A tryptophan juts from a helix at this site on a gammaproteobacterial sulfurtransferase, with a glycine one turn along and several glutamates nearby. The binder is a nanobody, numbered straight along its chain without an antibody numbering scheme. None of these designs has been made or assayed; the structures and binding effects are all computed.

Target: MTADIAFDAYGFLTDPEAWNEEVAQAIAEKLGLGRLTEDHWNIIGYVREHYLKTGAIHPPEEICHRFHLDKRCIWQLFKGPLELWKVAGLPYPGAEAYTYMADMEPPA

Starting nanobody: QVQLVESGGGLVQVGGSLRLSCVVSGSSFRIFSIGWYRQAPGKRREMVADIFLGLPPEYAGSVKGRFTISRDNAKKTSYLQMNNVKPEDTGVYYCRLFSSGEYWGQGTQVTVSS

Co-folded model of the target and the binder:
């Protein structure tokens, strides 16, 4: 790990290029997720590539469906969409997107 | 650091077959996707095929049924099998990898001759 991994005041990684597997695992530990499993990694990589390519936020239910997981998989695996975003090392998404992710409730 | 080296390009006759390889080398890292893009002269680089970890392969409509992407995890190698090639398949084929970010190879030329 190089010396300068920086987070902003809201806890988001400031430089997406500083992200790697060790950084992701360290964030996951701070969020209480424990060791990341293969299902975690598949979803992390998928969300990260989608955002870096398109600038769009992928809806959680579509992610879970695509990987043939339970519809609540983002809450089961990451405790929520905001935590997933942080583990994926993505930058502060802006006030509207932040509120959207923070306030989203798991499907019934 | 991370390097992608394409090989297997060359001259192929219309209706023929060609197999491209992309060898990934460098530091240990997690690969989330690997794929193939192509660029013909004067055109934009376009997706040909992609494998995202845990998902089925995706293909451009123009190559479905003719091209097959595969991957050998032990050799850290991706393959693009090109069958029934057409003149419009001519171009430079680039390997693309997504890990912590996006990485590209140098490209390998494929020329389809009649």
């Amino acid at each position: 790990m190089t010396a300068d991994i920086a987070f902003d005041a809201y806890g988001f990684l400031t430089d997406p290029e500083a992200w790697n597997e060790e950084v992701a695992q360290a964030i996951a530990e701070k969020l209480g997720l424990g060791r990341l499993t293969e299902d975690h990694w598949n979803i992390i990589g998928y969300v990260r590539e989608h955002y870096l390519k398109t600038g769009a936020i992928h809806p959680p239910e579509e992610i879970c469906h695509r990987f043939h997981l339970d519809k609540r998989c983002i809450w089961q695996l990451f405790k929520g969409p905001l935590e997933l975003w942080k583990v994926a090392g993505l930058p502060y998404p802006g006030a509207e997107a932040y509120t959207y992710m923070a306030d989203m409730e798991p499907p019934a | 650091q991370v390097q992608l080296v394409e090989s297997g390009g060359g001259l192929v006759q219309v209706g023929g077959s060609l197999r491209l390889s992309c060898v990934v080398s460098g530091s240990s890292f997690r690969i989330f996707s690997i794929g193939w893009y192509r660029q013909a002269p004067g055109k934009r680089r376009e997706m040909v095929a992609d494998i995202f970890l845990g998902l089925p392969p995706e293909y451009a409509g123009s190559v479905k049924g003719r091209f097959t992407i595969s991957r050998d995890n032990a050799k850290k190698t991706s393959y693009l099998q090109m069958n029934n090639v057409k003149p419009e398949d001519t171009g430079v084929y680039y390997c693309r990898l997504f890990s912590s970010g996006e990485y590209w190879g140098q490209g390998t030329q494929v020329t389809v001759s009649s």

That tryptophan is the target's Trp41. The nanobody's CDR1 meets it along with Trp19, Glu21 and Gly45, while CDR2 lies against the target's Tyr46, Arg66 and Phe67, and CDR3 reaches Trp19, Arg48, Glu49 and Leu52. Each mutant is built on and compared with the baseline, meaning the best design so far.

## Mutant 1: F52Q

The binder's Phe52, in CDR2, rests against the target's Gly45, Tyr46, Glu49 and Phe67. With glutamine there, predicted affinity rises, and F52Q enters the baseline.

Gln52 keeps only the packing with Tyr46, so the contacts alone don't explain the gain. Possibly a polar side chain is a better neighbor for the charged Glu49 than a phenyl ring is.

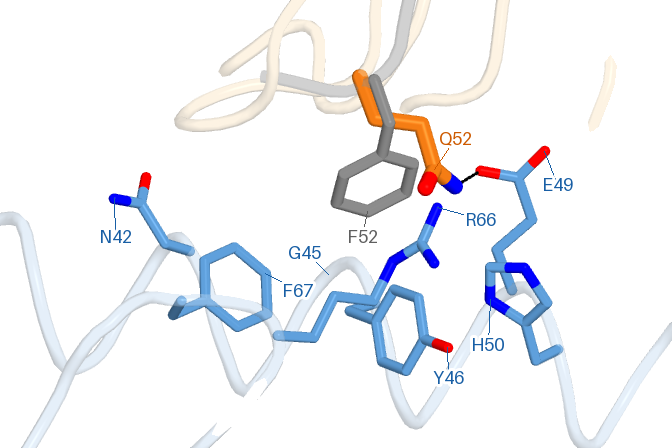
F52Q near the target's Gly45, Tyr46, Glu49 and Phe67, with the old side chain gray, the new one orange and target residues blue. Dashes in these pictures mark polar contacts in a single prediction; the text goes by what most predictions agree on, which may be fewer bonds.

## Mutant 2: R30Y/L53R

In CDR1, Arg30 forms salt bridges with the target's Glu21 and Glu38, hydrogen-bonds to Glu21 through its backbone and leans on Trp41. CDR2's Leu53 only grazes the target's Asn42 and Phe67. Together the swaps are expected to hurt.

Tyr30 keeps the backbone bond, packs against Glu21 and Trp41 and hydrogen-bonds to Glu38, while Arg53 makes its own salt bridge to Glu38. Losing the charge at 30 may outweigh gaining one at 53, but this mutant can't separate the effects.

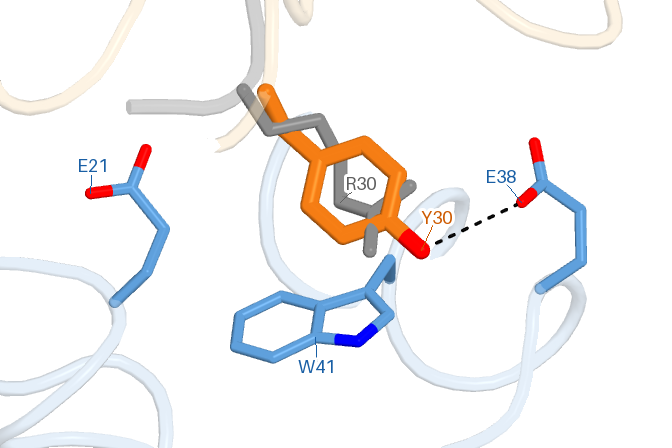
R30Y beside the target's Glu21, Glu38 and Trp41.

## Mutant 3: Q52T

The binder's Gln52, which sits against the target's Tyr46, becomes threonine. Predicted binding is weaker.

Thr52 hardly reaches Tyr46. Threonine is polar too, but short and branched near the backbone, so the position probably needs some length as well.

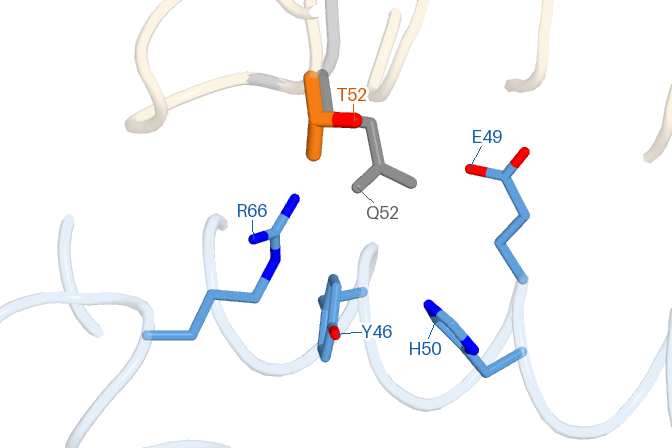
Q52T with the target's Tyr46, Glu49, His50 and Arg66.

## Mutant 4: F29H/R30Y/Q52H

CDR1's Phe29 just brushes the target's Glu21, Arg30 pairs with Glu21 and Glu38, and Gln52 contacts Tyr46. Replacing all three makes predicted affinity fall sharply.

No reliable binding pose emerges, so there are no new contacts to inspect. R30Y is shared with mutant 2, which makes it a suspect, though either histidine could contribute.

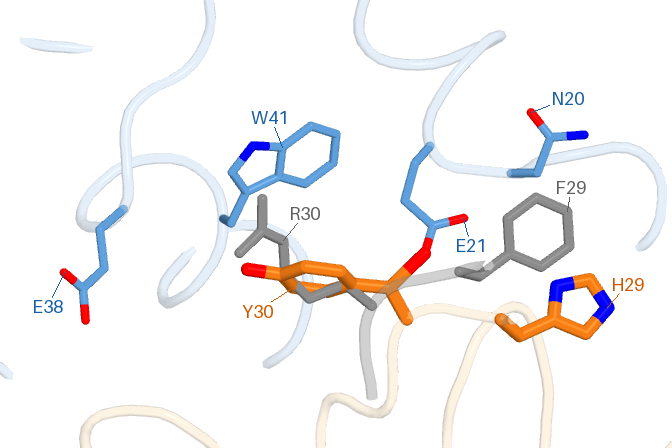
R30Y and F29H near the target's Asn20, Glu21, Glu38 and Trp41.

## Mutant 5: F32Y/S33A/L55K

In CDR1, Phe32 nestles among the target's Trp19, Trp41 and Gly45, and Ser33 hydrogen-bonds to Glu49. CDR2's Leu55 lies against the target's Tyr46, Arg66 and Phe67. This combination is predicted to impair binding severely.

The nanobody can't be placed with confidence. Alanine lacks serine's hydroxyl, lysine could bring a like charge up to Arg66, and tyrosine needs extra room. Any of these might be responsible.

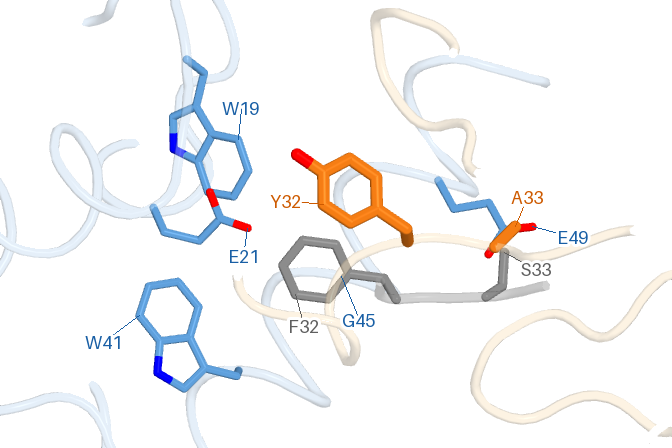
F32Y and S33A with the target's Trp19, Trp41, Gly45 and Glu49.

## Mutant 6: F29H/R30Y

These are mutant 4's CDR1 swaps with Gln52 left alone. They replace Phe29, in faint contact with the target's Glu21, and Arg30, salt-bridged to Glu21 and Glu38. The modelled interaction gets much weaker.

Again there is no trustworthy pose, so a loss this large doesn't require Q52H. Changing these adjacent residues together may unsettle CDR1.

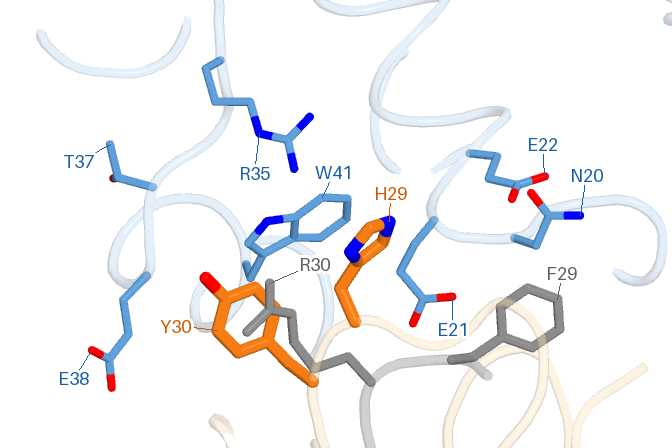
R30Y and F29H among the target's Asn20, Glu21, Glu38 and Trp41.

## Mutant 7: R30Y

Here the only residue replaced is the binder's Arg30, partner of the target's Glu21, Glu38 and Trp41. Predicted affinity falls, though less steeply than with F29H alongside.

Tyr30 still packs against Glu21 and Trp41, but the salt bridges and backbone hydrogen bond are gone. A neutral ring can cover this acidic patch without balancing its charge, which likely accounts for the drop.

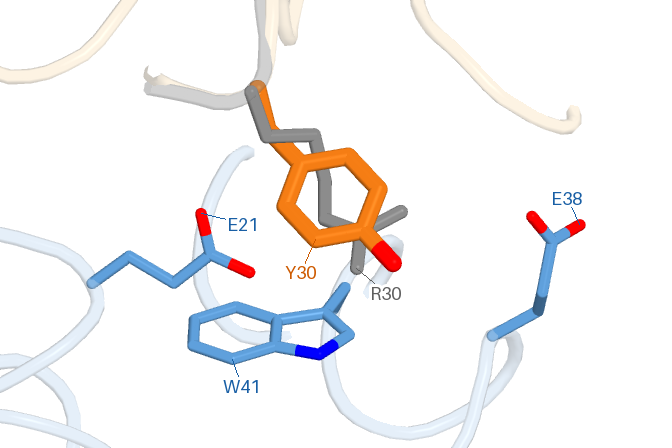
R30Y facing the target's Glu21, Glu38 and Trp41.

## Mutant 8: F32L/S33H

The binder's Phe32 contacts the target's Trp19, Trp41 and Gly45, and Ser33 bonds to Glu49. Putting in leucine and histidine is expected to hurt badly.

No convincing complex forms in the prediction. A glycine leaves a flat spot on a helix, which leucine may cover less well than a ring does, and histidine may be too big for serine's place. The two can't be told apart here.

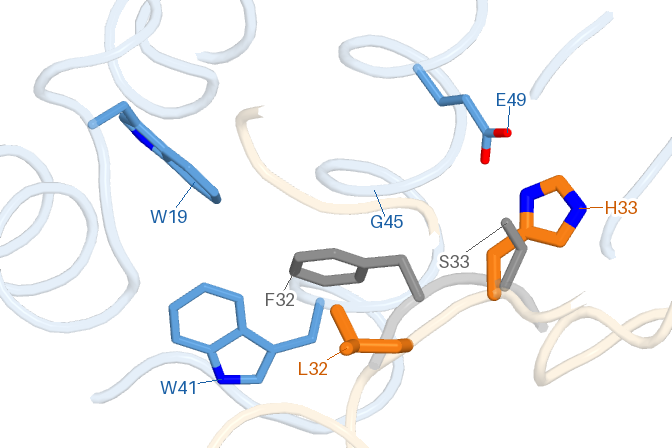
F32L and S33H, laid onto the baseline's pose, with the target's Trp19, Trp41, Gly45 and Glu49.

## Mutant 9: L53R/S99A

Both old residues are marginal at the interface: Leu53 skims the target's Asn42 and Phe67, and CDR3's Ser99 skims Trp19. Predicted binding is stronger, and both swaps join F52Q in the baseline.

Arg53 forms a salt bridge with the target's Glu38, and both hydrogen-bonds to and packs against Asn42. Ala99 has no lasting contact with the target. Adding a positive charge while keeping Arg30 is a plausible explanation, but an indirect effect of Ala99 on its loop is possible too.

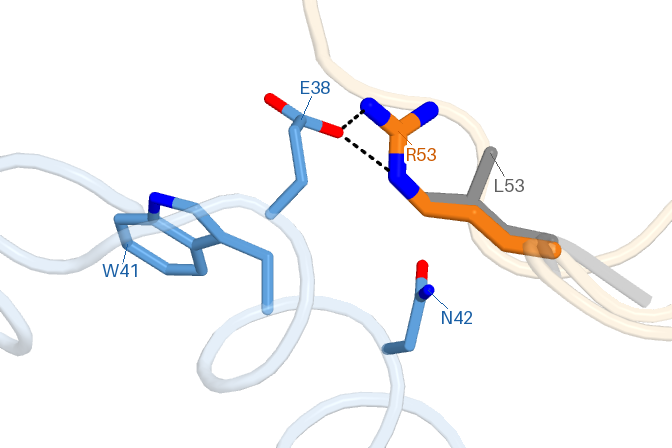
L53R next to the target's Glu38, Trp41 and Asn42.

## Mutant 10: F32Y

This swap adds just a hydroxyl to the binder's Phe32, the ring lying among the target's Trp19, Trp41 and Gly45. Predicted affinity falls a long way.

Tyr32 keeps no stable contact with the target, and Arg30 loses its backbone bond to Glu21. In this baseline the hydroxyl apparently can't be accommodated without disturbing how CDR1 sits.

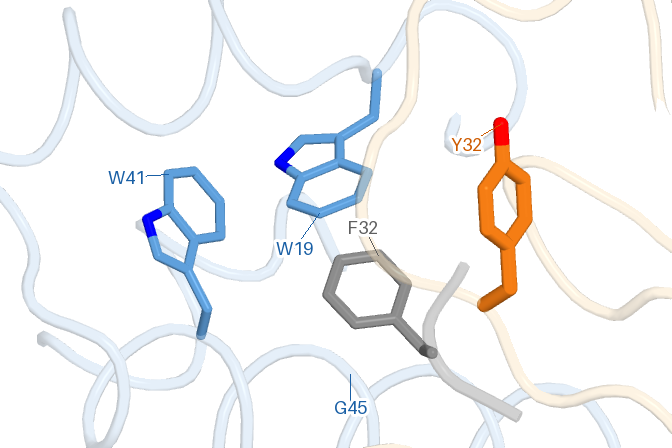
F32Y with the target's Trp19, Trp41 and Gly45.

## Mutant 11: Q52H

Histidine replaces the binder's Gln52, whose contact is the target's Tyr46. Predicted binding is essentially unchanged, so the baseline keeps glutamine.

His52 packs against Tyr46 and hydrogen-bonds to its backbone. Elsewhere, the binder's Phe29 gains contact with Asn20 and Leu55 with Tyr46, while Arg53 stops packing against Asn42. These shifts may roughly cancel.

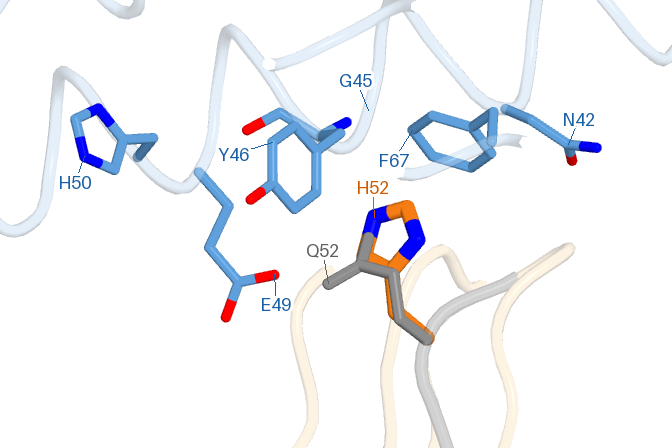
Q52H near the target's Asn42, Gly45, Tyr46 and Phe67.

## Mutant 12: R30Y

The binder's Arg30 still pairs with the target's Glu21 and Glu38, but Arg53 now shares Glu38. In this setting, tyrosine at 30 is predicted to impair binding.

Tyr30 retains the backbone bond to Glu21 and the packing with Glu21 and Trp41, losing only the salt bridges. That points more cleanly to charge, and suggests Arg53 is no substitute for Arg30.

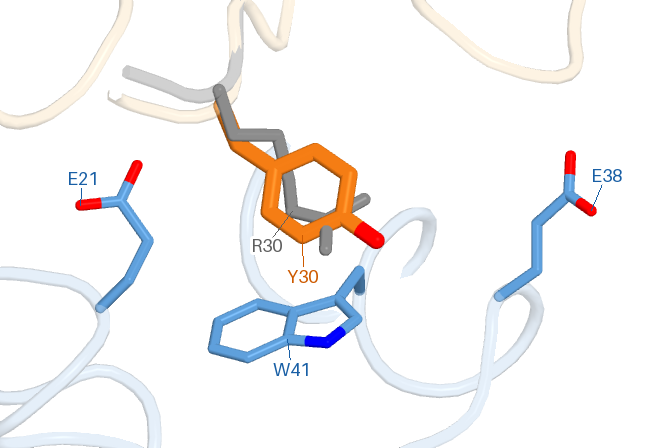
R30Y against the target's Glu21, Glu38 and Trp41.

## Mutant 13: S33I

The binder's Ser33, hydrogen-bonded to the target's Glu49, becomes isoleucine. The modelled interaction gets far weaker.

Ile33 presses against Glu49 with no hydrogen bond to offer, and Arg53 loses its bond to Asn42. Covering a carboxylate with hydrocarbon while removing its partner is probably costly. Mutants 5 and 8 also lacked this serine, which fits.

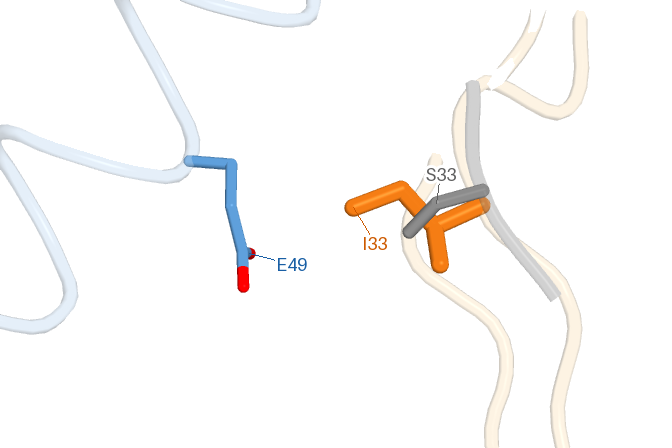
S33I beside the target's Glu49.

## Mutant 14: F32A/S100V

Phe32 fills the space by the target's Trp19, Trp41 and Gly45. CDR3's Ser100 also touches Trp19, and its backbone hydrogen-bonds to the target's Arg48. With both replaced, predicted binding is much weaker.

The prediction settles on no dependable pose. Alanine would leave a gap where the ring was, which seems the likelier cause, although valine's share is unknown.

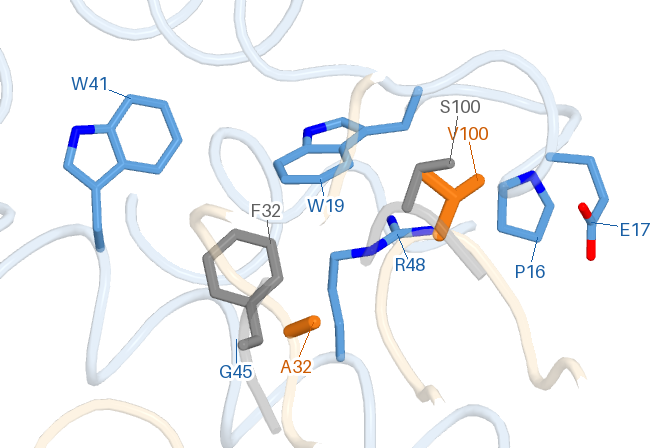
S100V and F32A with the target's Trp19, Trp41, Gly45 and Arg48.

## Mutant 15: F29H/Q52H/S100T

The binder's Phe29 lightly touches the target's Glu21, Gln52 rests on Tyr46, and Ser100 contacts Trp19 and Arg48. The set is predicted to improve binding, and all three swaps go into the baseline.

His52 hydrogen-bonds to the backbone of the target's Asn42 and Tyr46 and packs against Gly45, Tyr46 and Phe67, so it combines a ring's coverage with polar bonding. Thr100 keeps serine's contacts and adds Asn20, Leu55 gains packing with Tyr46, and His29 only brushes Asn20 and Glu21. Since Q52H alone made no difference, the gain seems to need at least one of its companions. Notably, F29H is tolerated here, with Arg30 in place.

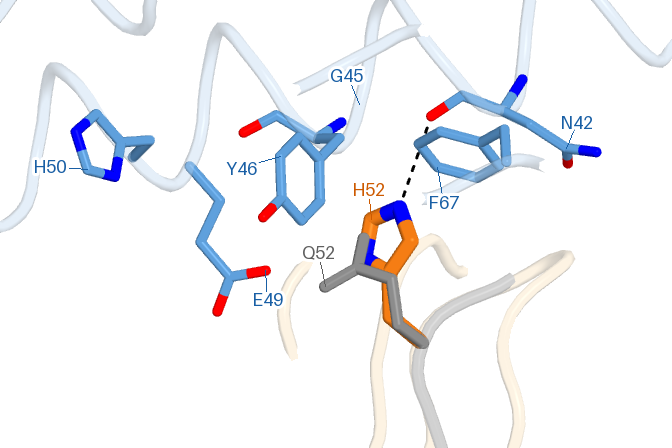
Q52H among the target's Asn42, Gly45, Tyr46 and Phe67.

## Mutant 16: F32Y

On the updated baseline, tyrosine again replaces the binder's Phe32 amid the target's Trp19, Trp41 and Gly45. Predicted affinity holds about level, and phenylalanine stays.

Tyr32 preserves the packing and adds a hydrogen bond to the target's Glu21. The contrast with mutant 10 suggests that room for the hydroxyl depends on the rest of the binder. Even when it fits, the extra bond brings no clear benefit.

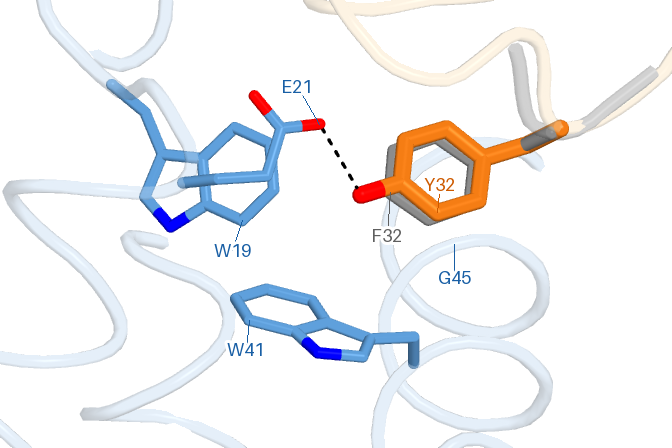
F32Y with the target's Trp19, Glu21, Trp41 and Gly45.

## Mutant 17: S33R/H52Y

The binder's Ser33 bonds to the target's Glu49, while His52 bonds to the backbone of Asn42 and Tyr46 and lies against Gly45, Tyr46 and Phe67. These swaps are expected to hurt a great deal.

No credible pose is found. Arginine might look like a natural partner for Glu49, but the binder's Arg96 already pairs with it. Both replacements are bulkier, so crowding is a reasonable guess, without saying which is at fault.

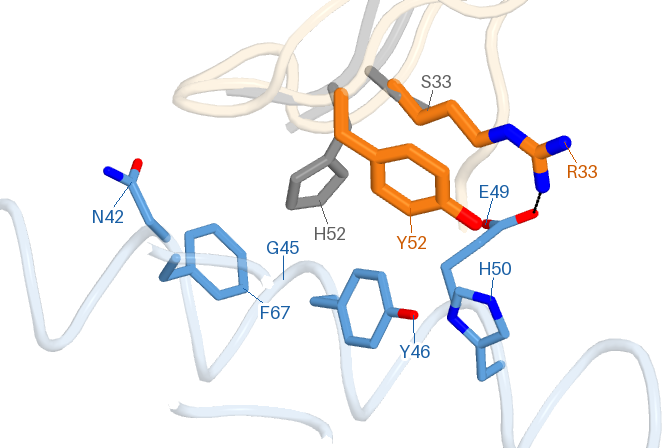
H52Y and S33R near the target's Asn42, Tyr46, Glu49 and Phe67.

## Mutant 18: R53L

The binder's Arg53, which pairs with the target's Glu38 and packs against Asn42, reverts to leucine. The modelled interaction stays about the same, and the baseline keeps arginine.

Leu53 has only glancing contact with Asn42 and Phe67, and His52 loses its bond to Asn42 and its packing with Gly45 and Phe67. The contacts don't explain why this costs so little. Arg53 looks dispensable here, a reason not to give it sole credit for mutant 9.

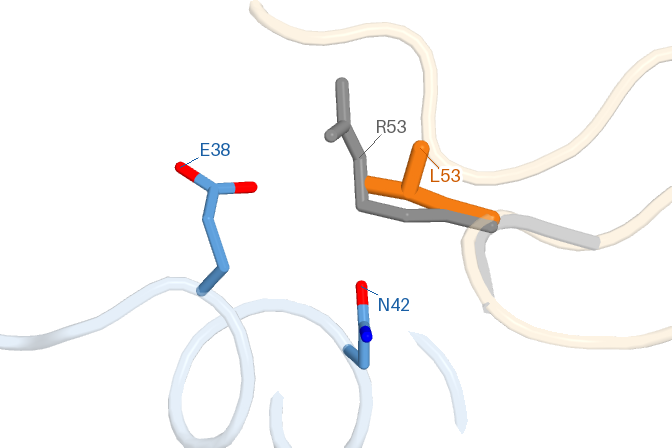
R53L by the target's Glu38 and Asn42.

## Mutant 19: R30N/F98D

Arg30 engages the target's Glu21, Glu38 and Trp41, and CDR3's Phe98 spreads across the target's Arg48, Glu49 and Leu52. Predicted affinity falls steeply.

The nanobody has no well-defined pose. Asparagine gives up the positive charge, while aspartate removes a ring and could put a negative charge beside Glu49. Both probably contribute, though neither is isolated.

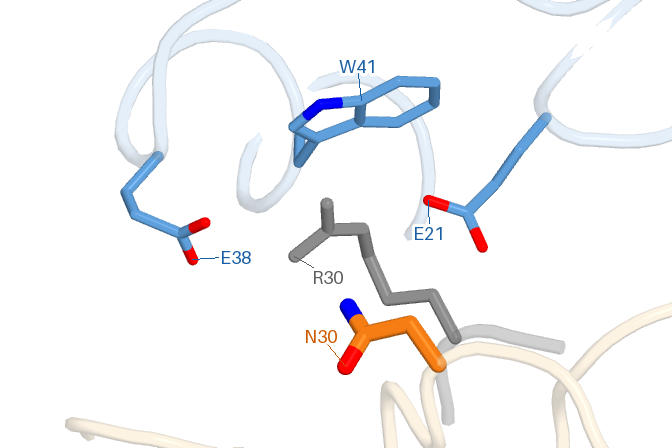
R30N, laid onto the baseline's pose, with the target's Glu21, Glu38 and Trp41.

## The final design and what the target favors

The best design is mutant 15, which differs from the start by F29H/F52H/L53R/S99A/S100T. Its predicted binding is much stronger than the starting nanobody's, with moderate confidence in the modelled interface.

Final nanobody: QVQLVESGGGLVQVGGSLRLSCVVSGSSHRIFSIGWYRQAPGKRREMVADIHRGLPPEYAGSVKGRFTISRDNAKKTSYLQMNNVKPEDTGVYYCRLFATGEYWGQGTQVTVSS

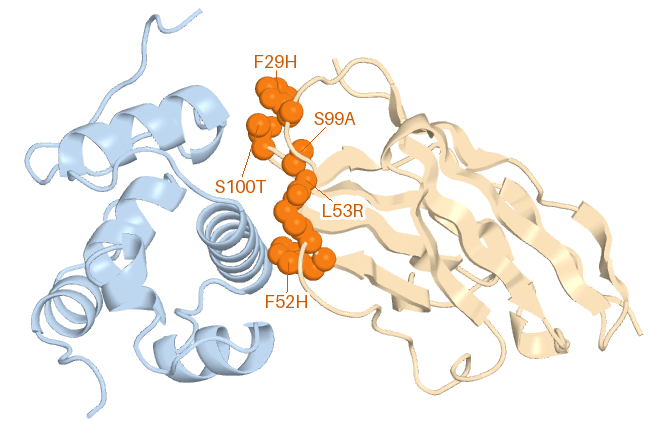
The whole final complex, target pale blue and binder pale orange, with side chains that differ from the start as orange spheres.

The predictions favor a particular CDR1 arrangement: arginine at 30 for the target's Glu21 and Glu38, an aromatic ring at 32 among Trp19, Trp41 and Gly45, and a small hydrogen-bonding serine at 33 for Glu49. Phenylalanine is the safer ring, because tolerance of tyrosine depends on context.

At binder position 52 they favor a polar side chain long enough to reach the target's Tyr46, either glutamine or histidine. Arginine at 53 complements Glu38 but appears optional in the final design. Threonine at 100, against Trp19 and Asn20, belongs to the best combination, though its own contribution is unresolved.

The rest of the modelled interface comes from the binder's Leu55 against Tyr46, Arg66 and Phe67, Glu58 paired with Arg66, Arg96 paired with Glu49 despite the like charge of the target's Lys53 nearby, and Phe98 over Arg48, Glu49 and Leu52. None of these was changed alone, so the case for them rests mainly on their contacts.

The predictions argue against removing the charge at 30, putting a bulky hydrophobic residue at 33 or shortening 52 to threonine. With less certainty, since the swaps came in combinations, they also argue against losing the ring at 32 or putting an acid at 98.